# A minibinder against a PAS domain-containing protein from Thalassobaculum

The binder covers a largely nonpolar surface on a PAS domain-containing protein from Thalassobaculum, where a helix and a short piece of strand lie beside the loop-rich N-terminal segment. The binder itself is a helical miniprotein of 63 residues. All structures and binding outcomes here are computed predictions, not experimental measurements.

Target sequence: MALTDPVFTYPDLDTSSVEYAPDFSTAGVRSWLRAGKMRDVLDFWNDIRQFRRCPELADVDFASVPELANWMILLERPVPGGDCLFRTVGKKIIELSHLDVTGQPLMALPDPEYRRMFQANCDAVTRAAMPLASRYRRMLKGASFDFERLDLPLMLESGRIGGVLVGMHAAGAD

Starting binder sequence: MLSFEEFILMIIIADFKARNPDSEKAKKLKELVEKYKNEDDFSEEDKKEFIEAFKEFLEEKKK

Computed backbone of the complex, before any changes:
Amino acid sequence: MALTDPVFTYPDLDTSSVEYAPDFSTAGVRSWLRAGKMRDVLDFWNDIRQFRRCPELADVDFASVPELANWMILLERPVPGGDCLFRTVGKKIIELSHLDVTGQPLMALPDPEYRRMFQANCDAVTRAAMPLASRYRRMLKGASFDFERLDLPLMLESGRIGGVLVGMHAAGAD
Amino acid sequence: MLSFEEFILMIIIADFKARNPDSEKAKKLKELVEKYKNEDDFSEEDKKEFIEAFKEFLEEKKK
């Protein structure tokens, strides 16, 4: 039996590194994203919604974009005022974070500062019904990763904006 | 002119970034966040006040 496990550095988020796209329009977000995969996630979301403010969660079909889905998370807040739940977590995100929180609430994320940023991003897009892009650095298993992230609102069957489609990409991870 | 949606995004982002204020500009921004974060209606003067405080905070944090 191993007497020691690899030491996780907490907080793993460098909070001073967090920056947001300064132009909150869809076009502004798109131009600010550097990763082609994150532009693809935005285009996927935008194509589904057509003329609406945002698409319905039920319209998100990961089977239609299996490679891109590896870089996505689907969240749902089923009860107003409750926590978001991880409905799916993409395989590439699990690989990078060494963590599979599928089926668990946001509170299950171990780094309190990353959890707070994650929650702030989700709250922002569900209240505003607009896309939000961010960049930040995380220390994961002793390595530094520069992330680009996209948070996208989704409508629930009730008509409430209580879903979030998240895209994440780390430079050099594809 | 900043849309209502853009203003909501700014308030929530600012709440996160100024949660532990360490300067007079950060403290001012946090005061405005607390004032507005649970409101659903804002005057144009409220928006301008918040935007100016947020810009000053962000300029202070630049290196």
């Amino acid at each position: 039996m191993a007497l020691t496990d690899p030491v996780f550095t907490y907080p793993d988020l460098d909070t001073s590194s967090v920056e947001y796209a300064p132009d909150f329009s869809t076009a502004g977000v798109r131009s600010w994203l550097r990763a082609g995969k994150m532009r693809d996630v935005l285009d996927f979301w935008n194509d589904i919604r057509q003329f609406r403010r945002c698409p319905e969660l039920a319209d998100v079909d990961f089977a239609s974009v299996p490679e891109l889905a590896n870089w996505m998370i689907l969240l749902e807040r089923p009860v107003p005022g409750g926590d978001c739940l991880f409905r799916t977590v993409g395989k590439k995100i699990i690989e990078l974070s060494h963590l599979d929180v599928t089926g668990q609430p946001l509170m299950a994320l171990p780094d309190p500062e990353y959890r707070r940023m994650f929650q702030a991003n989700c709250d922002a897009v569900t209240r505003a019904a607009m896309p939000l892009a961010s960049r930040y650095r995380r220390m994961l298993k002793g390595a530094s990763f520069d992330f680009e992230r996209l948070d996208l609102p989704l409508m629930l069957e009730s008509g409430r904006i209580g879903g979030v489609l998240v895209g994440m990409h780390a430079a050099g991870a594809d | 002119m900043l849309s209502f949606e853009e203003f909501i995004l700014m308030i929530i982002i600012a709440d996160f970034k100024a949660r532990n204020p360490d300067s007079e500009k950060a403290k001012k921004l946090k005061e405005l966040v607390e004032k507005y974060k649970n409101e659903d209606d804002f005057s144009e003067e409220d928006k301008k006040e918040f935007i100016e405080a947020f810009k000053e905070f962000l300029e202070e944090k630049k290196k």

The target helix offers the small side chains of A120 and A124, bordered by charged E113, R116, D123 and R127. Alongside lie the target's hydrophobic V18, Y20, F24, M130 and L132. The binder lays its first helix across this patch, with L9, I12, I13 and F16 in the middle, E5 and E6 at one end, and K17 and the loop residue R19 at the other.

Every replacement is in the binder. Each variant is made from, and compared with, the best design so far, which we call the working design.

## The first helix and the hydrophobic patch

The E5->D/E6->K/L9->Y/F16->M variant is predicted to be a looser binder than the working design. In the starting complex, binder E5, E6 and L9 together cover target F24, A128 and M130, while F16 lies between target V18 and the target helix. The variant has no reliable placement, so we cannot read its new contacts or tell which replacement does the harm.

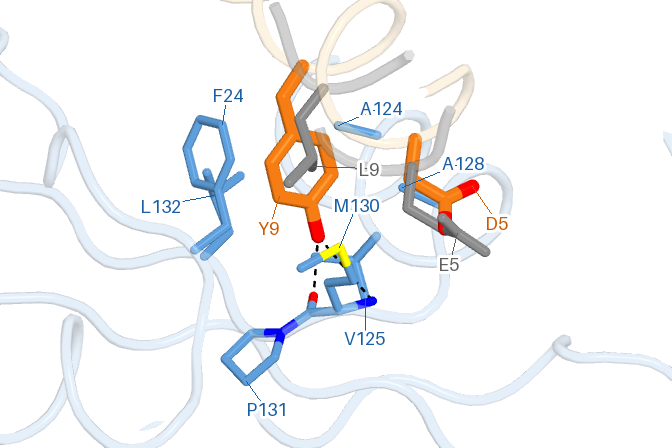
L9->Y and E5->D near target F24, A128 and M130, with old side chains in gray, new ones in orange and target residues in blue. Each close-up shows one of several predicted models, with close polar atoms joined by dashes; the text counts only contacts that most of the models share.

The K17->V variant is expected to bind far less avidly than the working design. Binder K17 makes a hydrogen bond to the backbone of target V18, and with valine there the complex is no longer modelled with confidence. Valine is short, branches at its beta carbon and sits poorly in helices, any of which could matter besides the missing amine.

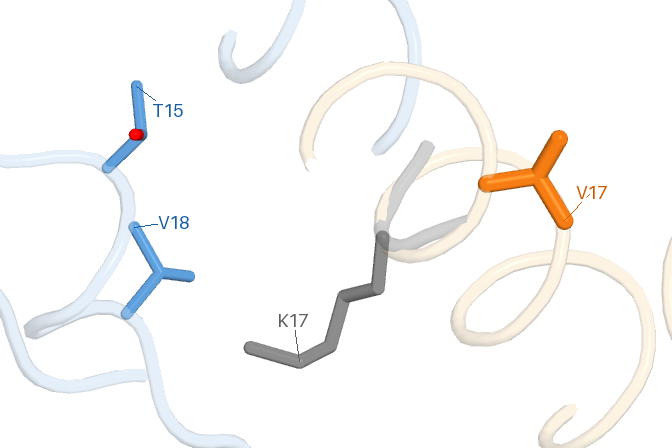
K17->V, laid onto the earlier design's pose, beside target T15 and V18.

The thing to know about I13->V is that it weakens the predicted interaction. Binder I13 nestles against target Y20, F24 and L132. Valine is only a carbon smaller, yet the docking becomes uncertain, which suggests that this cluster needs the full reach of isoleucine.

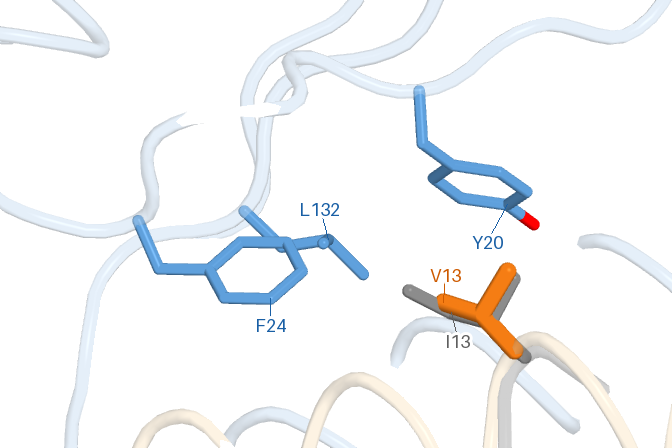
I13->V with target Y20, F24 and L132.

With F16->L, the binder likely ranks far below the working design. Binder F16 spans target V18, R116, M117 and A120, bridging the N-terminal segment and the helix. Leucine yields no trustworthy arrangement despite being hydrophobic, so the size and flat shape of the ring probably count.

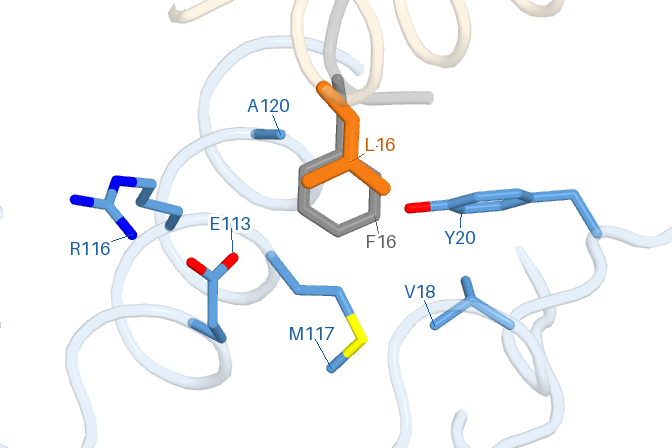
F16->L among target V18, R116, M117 and A120.

E6->A gives a binder that is predicted to be looser than the working design. Although charged, binder E6 rests against nonpolar target F24 and M130, presumably through its methylene groups. Alanine would remove most of that cover, though the variant is placed too uncertainly to confirm this.

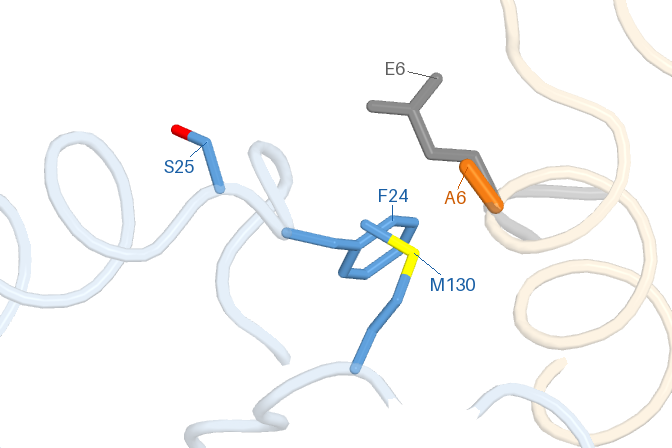
E6->A near target F24, S25 and M130.

## Along the target helix

The E5->M/I12->R/K17->D/R19->L variant is expected to bind far less avidly than the working design. Binder I12 lies over target A120 and A124, K17 bonds to the backbone of target V18, and R19 forms a salt bridge with target E113. The replacements put a long, charged side chain over the alanines and remove both of those polar partners. No dependable complex emerges, and the effects cannot be separated.

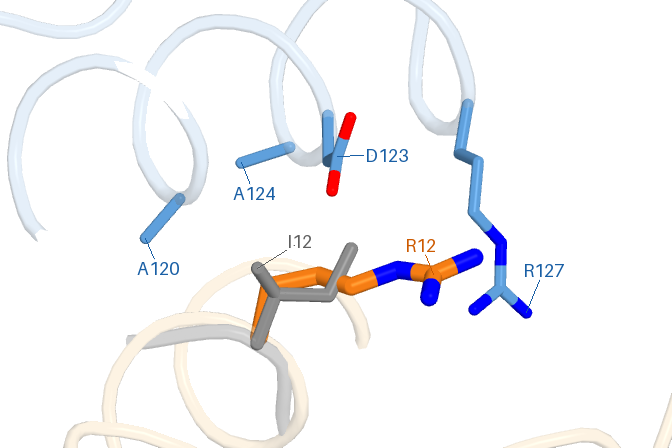
I12->R, superimposed on the earlier design's pose, with target A120, D123, A124 and R127.

L9->F/I12->R/R19->K/E39->V is predicted to weaken the interaction greatly. Binder L9 fits among target F24, A124, A128 and L132, whereas E39 only grazes target R127. Again a variant carrying arginine at binder position 12 finds no convincing fit. Repulsion from target R127 is plausible, but so is crowding by the new ring at position 9. The starting sequence remains the working design.

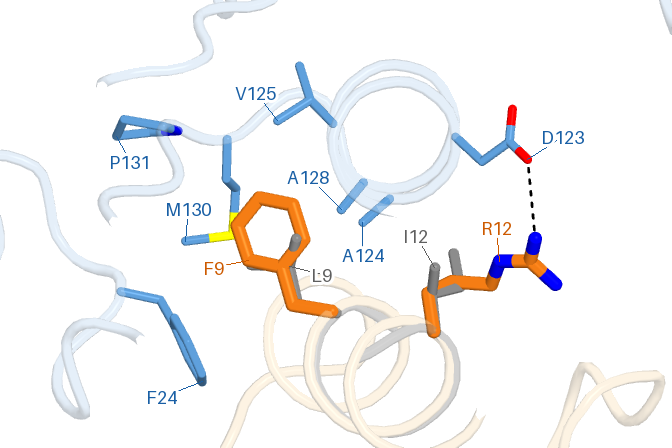
L9->F and I12->R with target F24, D123, A124 and A128.

## Around target V18 and Y20, and the adjoining core

With K17->L, the binder likely ranks far above the working design. The hydrogen bond to the backbone of target V18 gives way to nonpolar packing against target V18 and Y20, while binder I13 loses its contact with target F24. That hydrogen bond is evidently dispensable, so valine's trouble more likely lay in its short reach or poor fit to a helix. Leucine is longer and a good helix former, and it is carried forward.

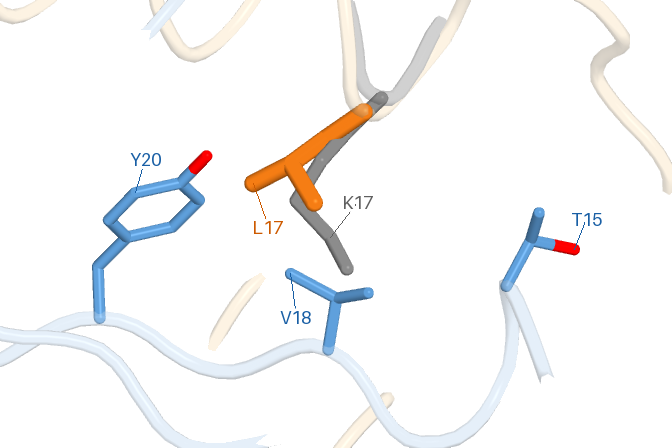
K17->L beside target T15, V18 and Y20.

The L9->W/I12->A/F16->H/R19->N variant is predicted to be much looser than the new working design. It adds bulk where binder L9 meets target F24 and A128, trims the side chain covering target A120 and A124, makes the ring at 16 more polar and removes the charge paired with target E113. Any of these could hurt, and the binding mode is too uncertain to say which.

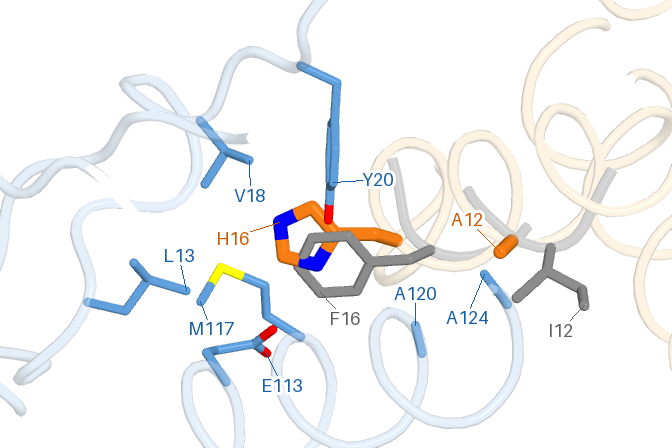
F16->H and I12->A with target V18, M117, A120 and A124.

The E5->M/I13->V/F16->Y/L17->T variant is expected to bind far less avidly than the working design. Its contacts cannot be read with confidence. It includes I13->V, already unfavorable alone, and swaps the leucine lying on target V18 and Y20 for a short, polar, beta-branched residue. The loss therefore says little about methionine at 5 or tyrosine at 16.

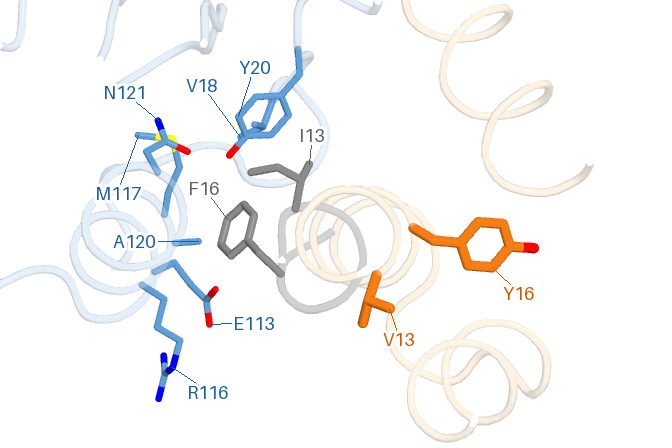
F16->Y and I13->V, laid onto the earlier design's pose, near target V18, Y20, M117 and A120.

L9->S/I12->V/I13->F/R19->K sharply weakens the modelled interaction. Binder positions 9 and 12 both give up hydrophobic surface, while position 13, which here touches target Y20, A124 and L132, gains a rigid ring. The variant settles into no clear position. A poorer match of shapes across the core is a reasonable guess, with no single replacement to blame.

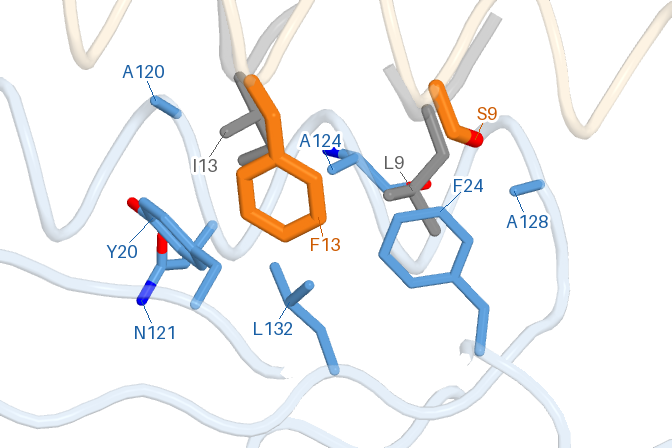
I13->F and L9->S, overlaid on the earlier design's pose, with target Y20, F24, A124 and L132.

## The target's N-terminal segment

With K61->R, the binder likely ranks above the working design. Binder K61, on the third helix, only brushes target T15, S16 and V18, whereas arginine makes hydrogen bonds to the backbone of T15 and V18. Its guanidinium group has several donors, which probably suits it to bridging exposed carbonyls. Binder R19 stops leaning on target R116, but the balance is favorable, and R61 joins L17 in the working design.

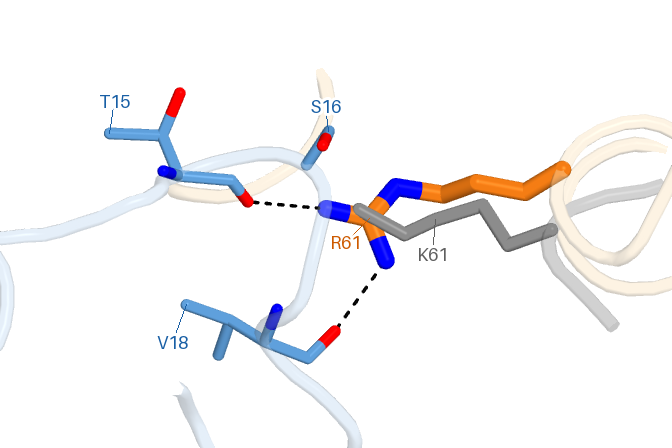
K61->R beside target T15, S16 and V18.

I13->W makes a binder that is predicted to be far looser than the working design. Isoleucine reaches target Y20, F24 and L132 in this background, and tryptophan keeps only Y20. Binder M10 also loses target F24, and I12 loses target D123 and R127. New contacts do appear: binder E5 with target M130, L9 with target A124, and a backbone hydrogen bond from K37 to target R127. The indole seems too large for the site, shifting the binder at the expense of its central packing.

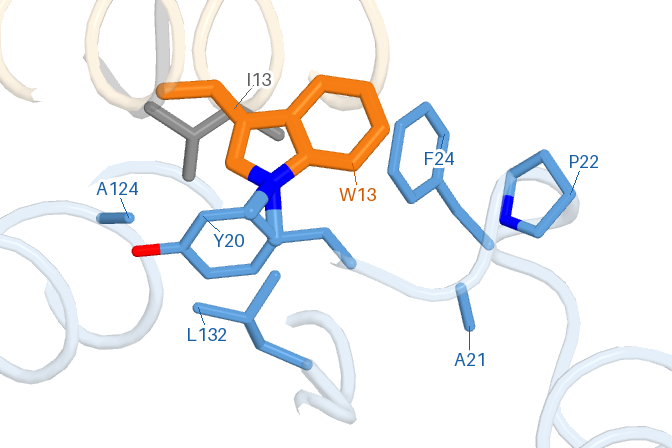
I13->W among target Y20, F24, A124 and L132.

## Around target R116

The F4->D/R19->H/N38->D/K63->Q variant is predicted to bind more avidly than the working design. Binder position 19 trades its salt bridge with target E113 for packing against target R116. The backbone of binder F16 gains a hydrogen bond to that same arginine, and R61 gains one to the backbone of target S16.

A mostly neutral histidine may be an easier neighbor for R116 than another arginine is. Binder positions 4, 38 and 63 make no lasting target contact before or after, but they could affect the fold or overall charge, so H19 cannot take sole credit. All four replacements are carried forward.

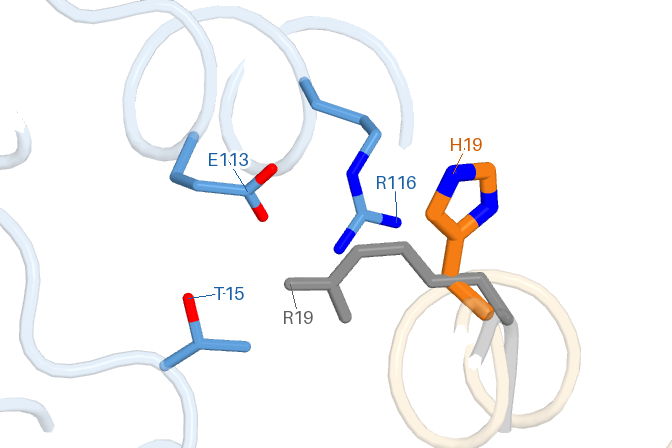
R19->H near target T15, E113 and R116.

The thing to know about F16->R is that it severely weakens the predicted interaction. Binder F16 now contacts target T15 as well as V18, R116, M117 and A120, and the arginine variant has no credible docking. The likely problem is a positive charge in a mostly nonpolar site, directly beside target R116.

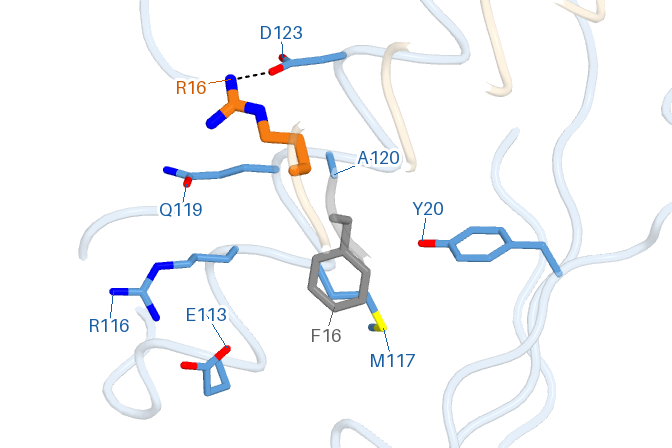
F16->R with target E113, R116, M117 and A120.

## The rim at target A128

With E5->Q, the binder likely ranks alongside the working design. Glutamate and glutamine both rest on target A128, which suggests that the charge matters little at this edge. The working design keeps E5.

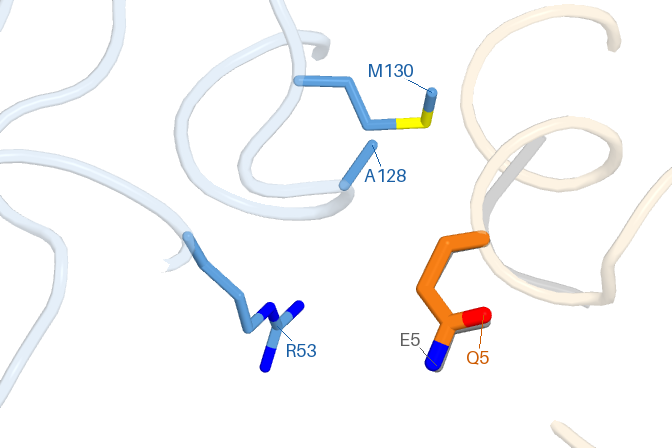
E5->Q near target R53, A128 and M130.

## The whole interface

The best design carries F4->D/K17->L/R19->H/N38->D/K61->R/K63->Q. It is predicted to bind far better than the starting design, and its interface is modelled with confidence.

Final binder sequence: MLSDEEFILMIIIADFLAHNPDSEKAKKLKELVEKYKDEDDFSEEDKKEFIEAFKEFLEERKQ

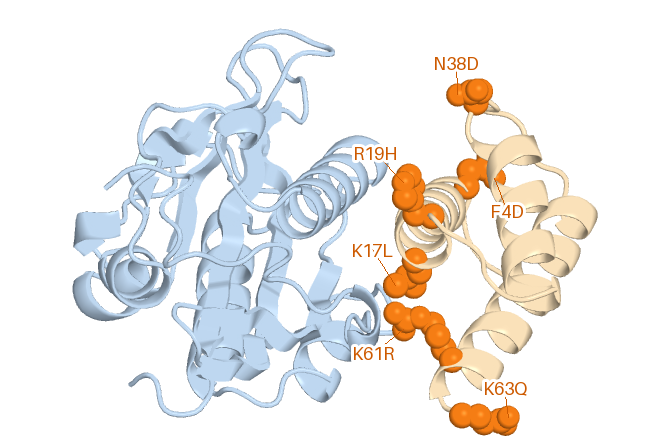
The final complex, with the target in pale blue, the binder in pale orange and the side chains that differ from the start as orange spheres.

The predictions favor a helix with a closely fitted hydrophobic face. The clearest preferences are for isoleucine at binder position 13, against target Y20, F24 and L132; phenylalanine at 16, between target V18 and the target helix; and leucine at 17, on target V18 and Y20. Binder I8, L9, M10 and I12 complete that face, although 9 and 12 are only changed in combination, and 8 and 10 are untested.

At the edges, the predictions favor arginine at binder position 61, donating hydrogen bonds to the backbone of target T15, S16 and V18, and glutamate over alanine at 6. Position 5 accepts glutamate or glutamine. Histidine at 19 belongs to a favorable set of replacements, so the salt bridge to target E113 appears optional.

The changes to avoid are those that disturb the fit of the core: shrinking or greatly enlarging position 13, exchanging the ring at 16 for an aliphatic or positively charged side chain, and placing a short, beta-branched residue at 17. Arginine at 12 is also suspect. In these predictions hydrophobicity alone is not enough, and each core side chain needs the length and shape that suit its site.